# Fitting a nanobody to nitrilotriacetate monooxygenase

This site on nitrilotriacetate monooxygenase mixes acidic and basic side chains with hydrophobic groups and exposed loop backbone. A binder has to displace water from all of them and offer something suitable in return. Here the binder is a 112-residue nanobody. Every structure is a prediction, and every outcome comes from scoring a modelled interface rather than from measurement.

Target sequence: MRDPEVHEDPSSAGIADTFKSAMRLFASGVTVITAGEGSGRRGVTASAVCSVTMDPPTLLVCVNRAGESYEAIREAGSFCVNLLGGEDEEAALCFAGQTGRRGVEQFTPFSWATLKTGAPVLEGALANLDCEISDRIDKGTHAVFFGTVRKVRVREGVPALVHFNRSFTSV

Starting nanobody: EVQLVESGGGLVQAGGSLRLSCVASGITISGQVLAWYRQPPGNERDWVATIGNKGTYYADSVKGRFTVSRDNAKNTLYLQMNSLEPEDTATYYCWDLGYEIWGQGTLVTVSS

Predicted structure:
Amino acid sequence: MRDPEVHEDPSSAGIADTFKSAMRLFASGVTVITAGEGSGRRGVTASAVCSVTMDPPTLLVCVNRAGESYEAIREAGSFCVNLLGGEDEEAALCFAGQTGRRGVEQFTPFSWATLKTGAPVLEGALANLDCEISDRIDKGTHAVFFGTVRKVRVREGVPALVHFNRSFTSV
Amino acid sequence: EVQLVESGGGLVQAGGSLRLSCVASGITISGQVLAWYRQPPGNERDWVATIGNKGTYYADSVKGRFTVSRDNAKNTLYLQMNSLEPEDTATYYCWDLGYEIWGQGTLVTVSS
Repeated sequence: MRDPEVHEDPSSAGIADTFKSAMRLFASGVTVITAGEGSGRRGVTASAVCSVTMDPPTLLVCVNRAGESYEAIREAGSFCVNLLGGEDEEAALCFAGQTGRRGVEQFTPFSWATLKTGAPVLEGALANLDCEISDRIDKGTHAVFFGTVRKVRVREGVPALVHFNRSFTSV
Repeated sequence: EVQLVESGGGLVQAGGSLRLSCVASGITISGQVLAWYRQPPGNERDWVATIGNKGTYYADSVKGRFTVSRDNAKNTLYLQMNSLEPEDTATYYCWDLGYEIWGQGTLVTVSS
């Protein structure tokens, strides 16, 4: 779901607004987190990805619990983190709900494979980290999924897609 | 103050053309992801087109008839609408993804 008209009360959202403003200043790589199979596959554009430990290799992702991707990740028990390259702006916009496609139709403009877990793996991405869920923590509107990394692909010579200051750029 | 102001709407006969403009102030549109939406009378707001840094994207119902573009020097987003149909009748809004703001809208009426 993209673009409900959100009417915020400025007095009650003061700290929330300044928090959001500060978070926009964190330059970050852009990912699409994908999970599920066939018609049940879903994906979401996300920047809340962090490495946790190397023993075993583990990362975390933060996902809105209200979205269909949360259910797809939880039901599959696995997900892929697809780190986007500079040529992947369309994927970033699509899985952020900015191109009008919904659900499984968000996948049709792109090419997909699988690695270890069955999660969709974006062909041509800067990197793909295929994960099995090892833990989950619910925090308000979001869940933190911890994923043990089972397979990795990395492409060399591909510039990264970066989100900073309300826009995308390549570095 | 950040504002988006749409213009160029009006009454046009089916088969005709219109060009909508969305002028931004308080921000620079270069580098922004911008979109057009429309709200038919009595209906929900529907996505029409998006322009990003790398490409343009269209709803199936308007592909081949509508073209989104921008002029960074004039800080203006455009929607060229050709081969208009009565089903295109709506209030058209521009949207900036980064600032999450809407314009006030411009009405397009397509008569048969």

Numbering is sequential along each chain, with no antibody scheme. At the start, the nanobody's CDR1 lies against target Leu93 and Phe168, CDR2 meets the target helix bearing Glu89, and CDR3 reaches target loop residues Gln98 and Arg166. Each round makes substitutions in the running best nanobody and is judged against it.

## Round 1

What follows from Gln32→Met + Gly98→Asp + Tyr99→Gly?

The design is predicted to bind better and becomes the running best. In CDR1, Met32 rests against target Arg166, which glutamine only grazed. In CDR3, Asp98 replaces glycine's backbone hydrogen bond to that arginine with bonds to target His163 and the Arg166 backbone, while Gly99 gives up tyrosine's packing. A closer fit around the arginine may explain the gain, but no single substitution can be credited.

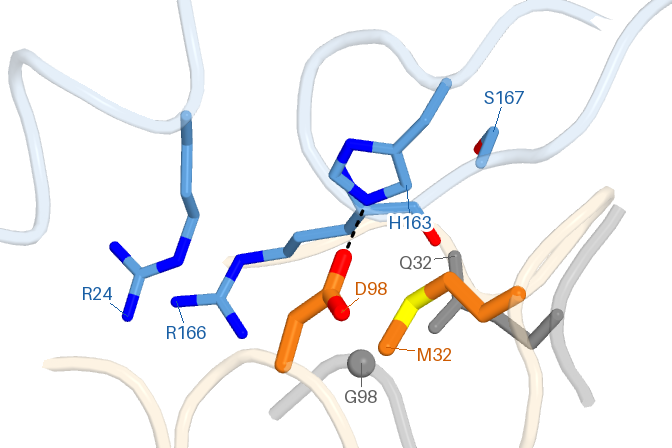
Gly98→Asp and Gln32→Met are shown with old side chains in gray, new ones in orange, and target Arg24, His163, Arg166 and Ser167 in blue. The close-ups each come from a single predicted structure, whose polar contacts are dashed; only those that persist from model to model count as bonds in the text.

## Round 2

How does Gly99→Ser fare?

It is inferior by the score, so Gly99 stays. Glycine at this CDR3 position only brushes target Lys20, Arg24 and Arg166, whereas serine hydrogen-bonds to the last of these. Elsewhere, binder Asn53 stops packing against target Glu89, which may offset the new bond.

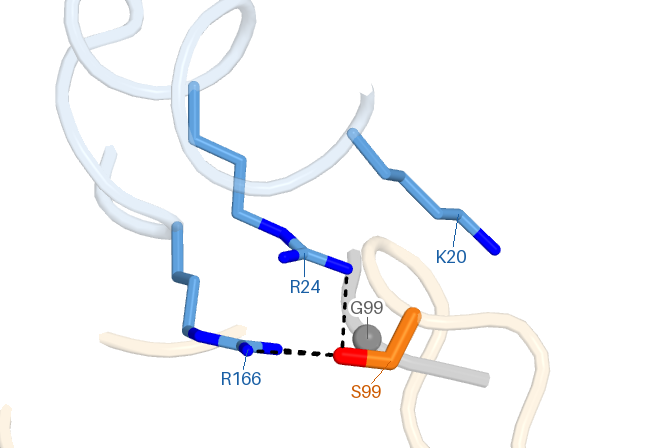
Gly99→Ser is shown with target Lys20, Arg24 and Arg166.

## Round 3

What does Asn53→Phe do in CDR2?

The variant is expected to be a weaker binder and is dropped. The ring adds packing against target Leu161, Phe168 and Thr169, but cannot make asparagine's hydrogen bond to the target Phe168 backbone. Binder Thr50 also loses contacts with target Gln98. The extra nonpolar surface apparently fails to repay these losses.

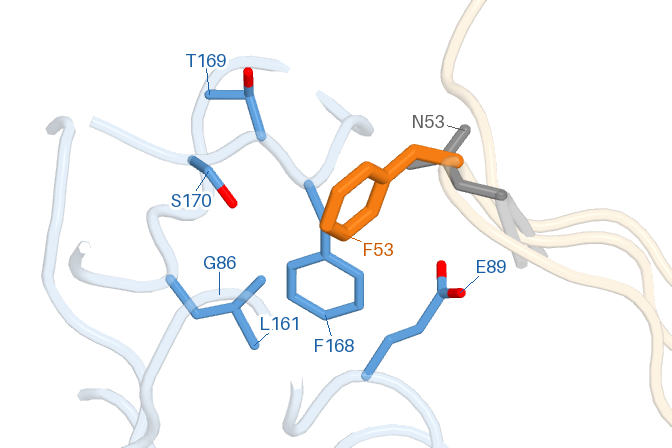
Asn53→Phe appears among target Glu89, Leu161, Phe168 and Thr169.

## Round 4

How does Gly31→Phe + Tyr57→Ile + Gly99→Tyr compare with the running best?

It is far inferior by the score and is discarded. Beforehand, Gly31 in CDR1 shares a backbone hydrogen bond with target Phe168, Tyr57 in CDR2 covers target Glu90, Leu93 and Thr99, and binder Gly99 skims the basic residues. The variant cannot be placed reliably, so the damage cannot be traced to one position.

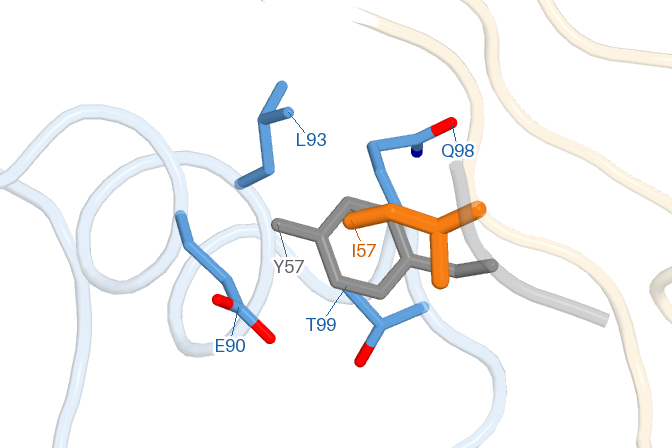
Tyr57→Ile is drawn with target Glu90, Leu93, Gln98 and Thr99.

## Round 5

What is the effect of Ser30→Glu + Gly52→Ala + Leu97→Pro?

A stronger binder is expected, and all three are carried forward. Ala52 in CDR2 packs against target Glu89 and Leu93, which glycine hardly reached. Pro97 in CDR3 keeps leucine's contact with target Gln98, while Glu30 in CDR1 loses serine's faint touch on target Ser167 and finds no steady partner. The methyl group may fill a gap and proline may stiffen its loop, though this round separates neither effect.

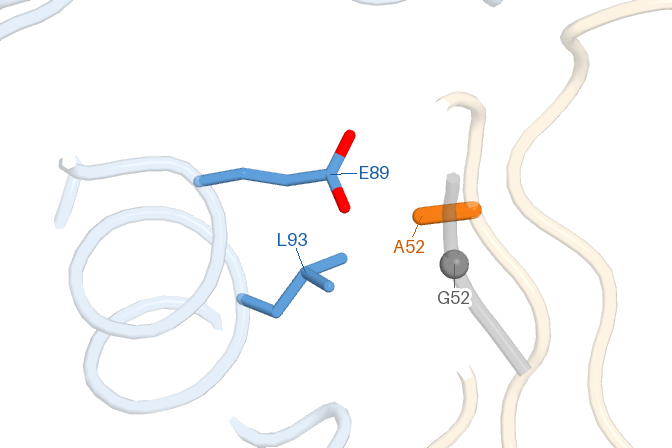
Gly52→Ala is shown beside target Glu89 and Leu93.

## Round 6

Where does Val33→Leu + Ala52→Gly + Gly55→Gln lead?

The design is predicted to bind far worse and is set aside. It enlarges Val33 in CDR1, which sits on target Leu93 and Phe168. In CDR2 it removes the methyl that meets target Glu89 and Leu93, and replaces a glycine whose backbone bonds to that glutamate. Crowding is possible, but no dependable model of the complex emerges to show it.

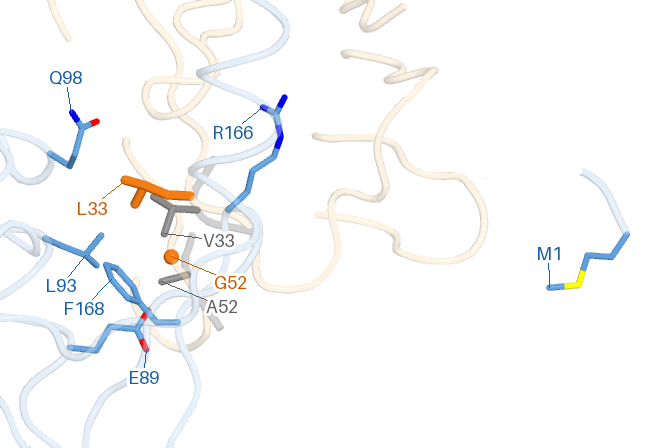
Val33→Leu and Ala52→Gly appear with target Glu89, Leu93, Arg166 and Phe168.

## Round 7

What happens with Asn53→Pro + Tyr57→Arg + Pro97→Thr?

The result is far inferior by the score, and the running best stands. Binder Asn53 had bonded to target Glu89 and Phe168, binder Tyr57 had lain along the acidic helix, and binder Pro97 had met target Gln98. Proline lacks both of asparagine's hydrogen-bond donor groups, a plausible cost, but the new arrangement is too uncertain to interpret.

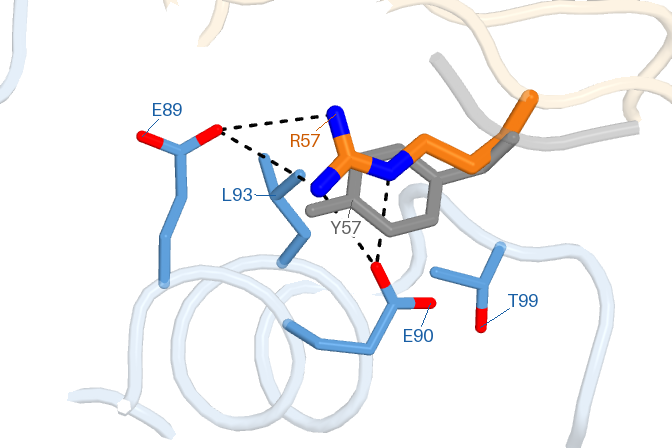
Tyr57→Arg is pictured with target Glu89, Glu90, Leu93 and Thr99.

## Round 8

How does the design respond to Asp98→Leu?

It is expected to be a much weaker binder, so Asp98 remains. Leucine packs against target Arg166 and Phe168 but forfeits the hydrogen bond to the arginine's backbone. Bonds from binder Gly31, Asn53 and Gly55 also disappear, suggesting that this CDR3 aspartate helps seat the other two loops.

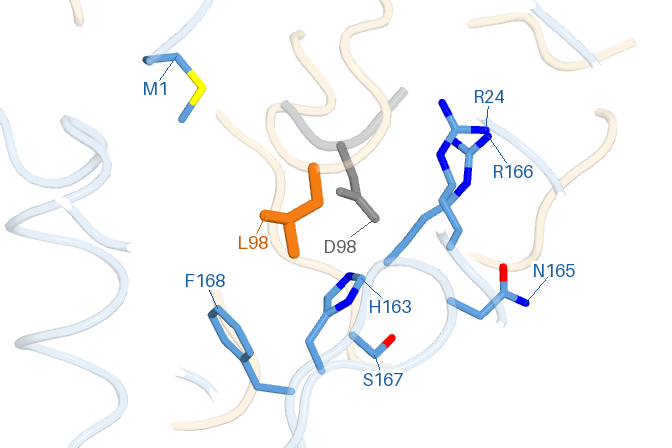
Asp98→Leu is shown with target Arg24, His163, Arg166 and Phe168.

## Round 9

What comes of Gly55→Ala + Asp96→Asn + Pro97→Tyr?

Predicted binding is far worse, and none is kept. Ala55 in CDR2 loses the backbone bond to target Glu89, and neutral Asn96 in CDR3 merely rests on target Arg166, where aspartate formed a salt bridge. Binder Tyr97 leaves target Gln98 for target Ala96, His163 and Phe168. New hydrogen bonds form elsewhere, but seemingly do not make up for the combined losses.

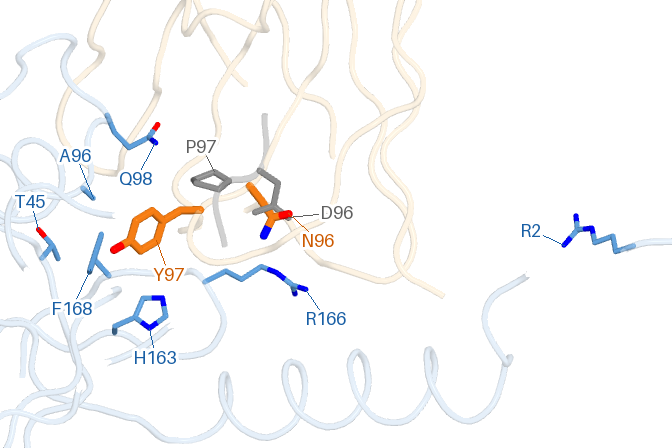
Pro97→Tyr and Asp96→Asn are drawn with target Ala96, Gln98, His163, Arg166 and Phe168.

## Round 10

How does Tyr57→Asn + Pro97→Asp + Glu100→Arg turn out?

By the score it is far inferior, and it is dropped. It removes the CDR2 ring that covers target Glu90, Leu93 and Thr99, puts a charge where proline met target Gln98, and reverses a CDR3 charge that paired with target Lys20. Any of these could hurt, and the prediction settles on no trustworthy placement.

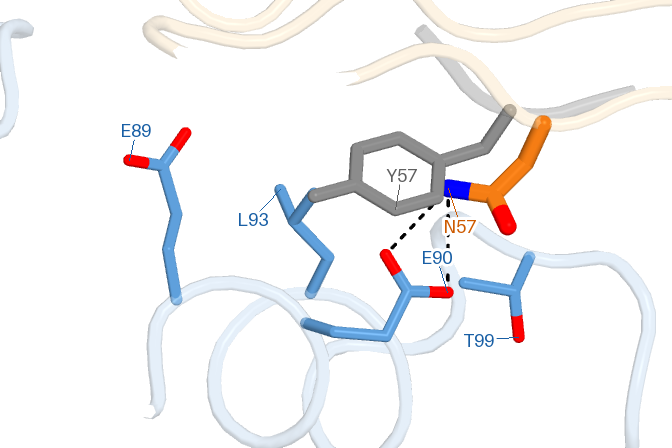
Tyr57→Asn appears beside target Glu89, Glu90, Leu93 and Thr99.

## Round 11

What does Thr50→Phe bring to CDR2?

A much weaker binder is expected, so Thr50 stays. Threonine's hydroxyl hydrogen-bonds to the backbone of target Gln98. Phenylalanine has no such group and may be too bulky for the space, although the variant yields no reliable bound structure in which to check this.

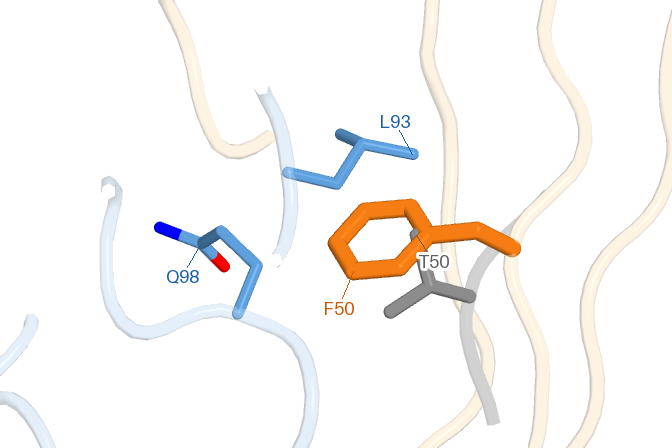
Thr50→Phe is shown with target Leu93 and Gln98.

## Round 12

How does Met32→Arg perform in CDR1?

It is predicted to bind worse, and Met32 is retained. Both side chains lie against target Arg166, but the new one brings its own positive charge close. Repulsion is the likely cost, since methionine supplies the packing without any charge.

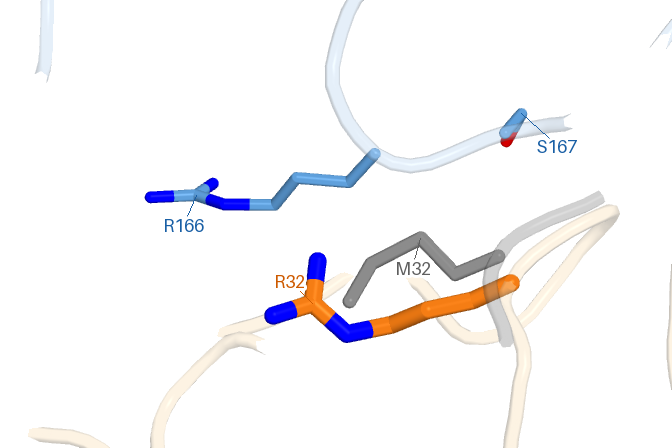
Met32→Arg is drawn beside target Arg166 and Ser167.

## Round 13

What follows from Gly99→Glu?

The design is superior by the score and becomes the running best. Where glycine scarcely reached target Arg24 and Arg166, glutamate forms salt bridges with both, although binder Lys54 loses a bond to the backbone of target Gly86. Since neutral serine fared worse here, negative charge with enough reach appears to be what this CDR3 position rewards.

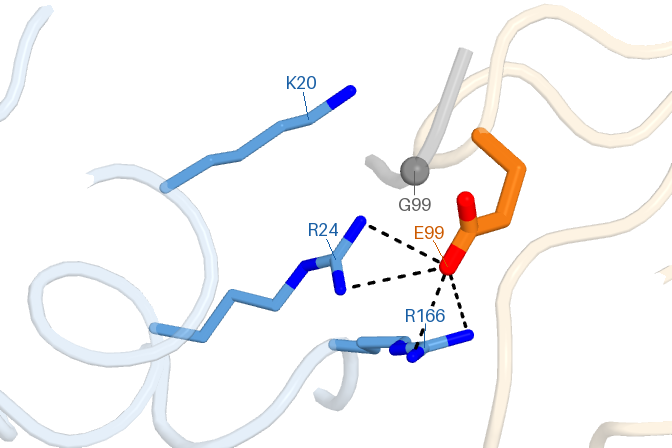
Gly99→Glu is pictured with target Lys20, Arg24 and Arg166.

## Round 14

What is the effect of Trp95→Thr?

The variant is predicted to bind far worse and is discarded. Tryptophan, at the base of CDR3, only grazes target Gln98, and threonine makes no lasting contact. Yet the nanobody shifts, gaining some polar contacts while its Gly31, Trp47 and Asn53 lose hydrogen bonds. The large ring probably supports the shape of the binding surface.

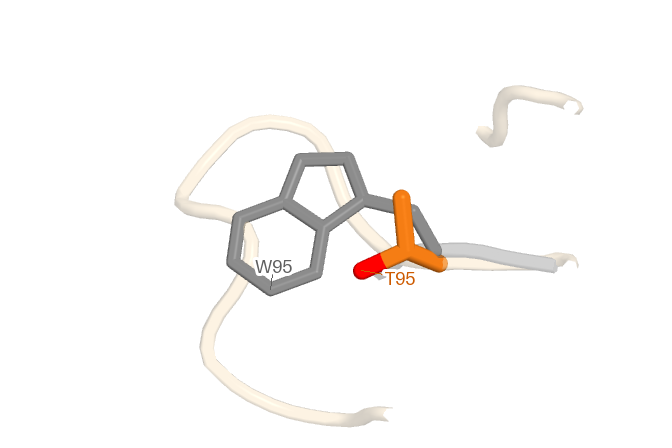
Trp95→Thr is shown with the old binder laid onto the new pose and no target residue near enough to draw.

## Round 15

How does Asn53→Leu fare?

It is far inferior by the score, so Asn53 stays. Leucine touches target Thr169 and bonds through its own backbone to target Glu89, but the side-chain bond to the target Phe168 backbone is gone. Phenylalanine lost the same bond, which suggests that this CDR2 position needs a polar group facing the target strand.

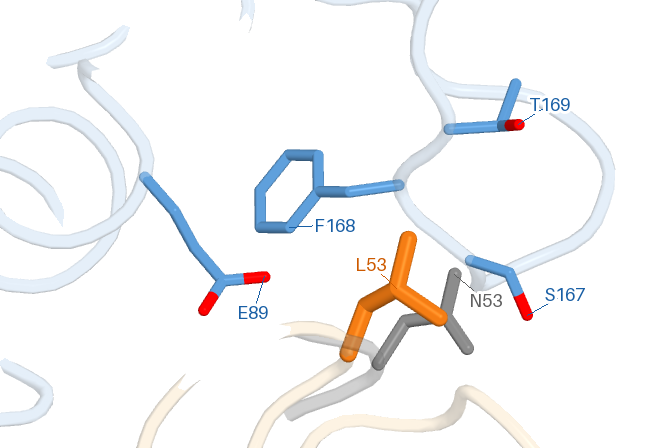
Asn53→Leu appears with target Glu89, Ser167, Phe168 and Thr169.

## Round 16

What happens with Pro97→Thr alone?

The design is expected to be a far weaker binder, and Pro97 is kept. Threonine still packs against target Gln98 and adds a hydrogen bond to it, while binder Tyr57 gains contact with target Thr99. The contacts do not explain the result. Proline's restraint on the CDR3 backbone may be what matters.

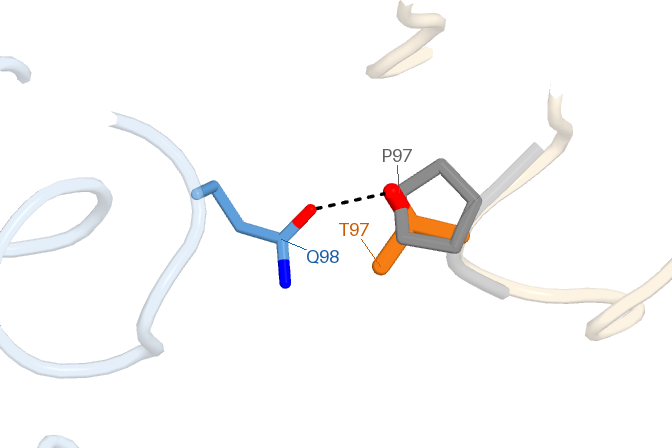
Pro97→Thr is drawn next to target Gln98.

## Round 17

Where does Gly31→Asp lead?

Predicted binding is worse, leaving Gly31 in place. Either residue bonds through its backbone to target Ser167, and binder Trp47 gains packing on target Gln98, so the contacts offer no clear cause. Glycine may allow a CDR1 conformation that aspartate adopts less easily.

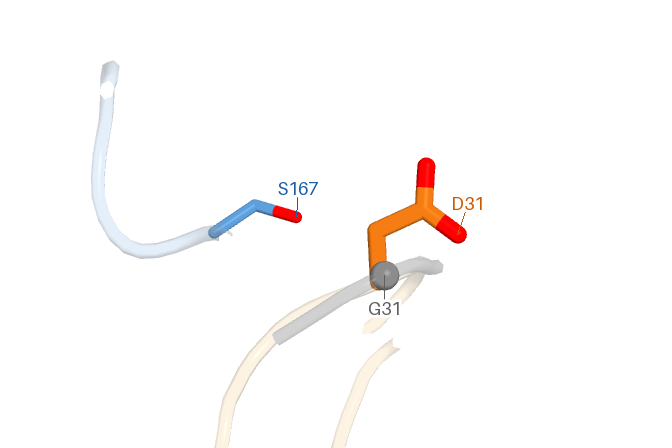
Gly31→Asp is shown beside target Ser167.

## Round 18

How does Lys54→Gln + Asp96→Met + Asp98→Gly compare with the running best?

It is far inferior by the score and is not adopted. Gln54 in CDR2 trades lysine's bond to target Ser170 for bonds to the backbone of target Gly86 and Glu89. In CDR3, Met96 loses a light touch on target Arg166, and Gly98 gives up salt bridges to target Arg24 and Arg166, making only a backbone bond to the former. The lost charge is a likely cause, though it is not isolated.

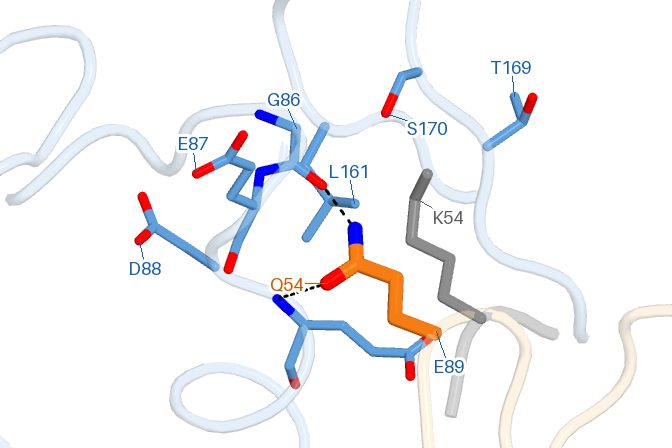
Lys54→Gln is pictured with target Gly86, Glu87, Glu89 and Ser170.

## What this target wants

The overall best is the design from round 13, which differs from the start by Ser30→Glu + Gln32→Met + Gly52→Ala + Leu97→Pro + Gly98→Asp + Tyr99→Glu. It is predicted to bind far better than the starting nanobody, with moderate confidence in the modelled interface.

Final nanobody: EVQLVESGGGLVQAGGSLRLSCVASGITIEGMVLAWYRQPPGNERDWVATIANKGTYYADSVKGRFTVSRDNAKNTLYLQMNSLEPEDTATYYCWDPDEEIWGQGTLVTVSS

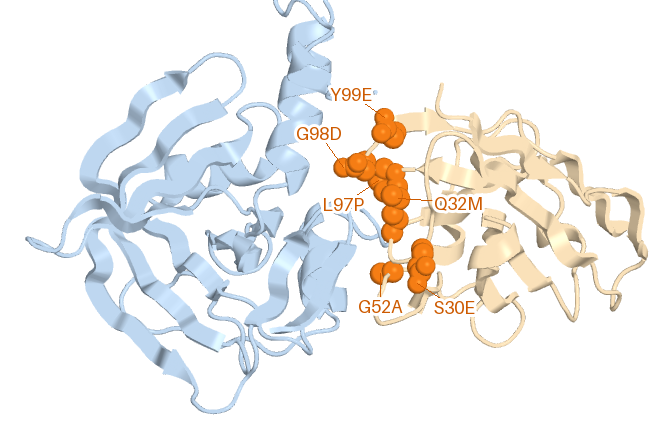
The whole final complex shows the target in pale blue and the binder in pale orange, with side chains that differ from the start as orange spheres.

The predictions favor acidic side chains at binder positions 98 and 99, paired with target Arg24 and Arg166, and an uncharged one at position 32 to lie against the latter. They favor compact polar residues, binder Thr50 and Asn53, where the backbone of target Gln98 and Phe168 offers hydrogen bonds. Binder Val33, Ala52 and Tyr57 cover the patch around target Glu89 and Leu93, the backbone of binder Lys54 and Gly55 bonds to that glutamate, and framework Trp47 meets the target's Gln98 loop, although none of these is tested alone.

The predictions also favor keeping binder Gly31, Trp95 and Pro97, probably for the loop shapes they support. They disfavor positive charge beside target Arg166, hydrophobic replacements at binder positions 50, 53 and 98, and giving up the CDR3 proline, even in exchange for a new hydrogen bond.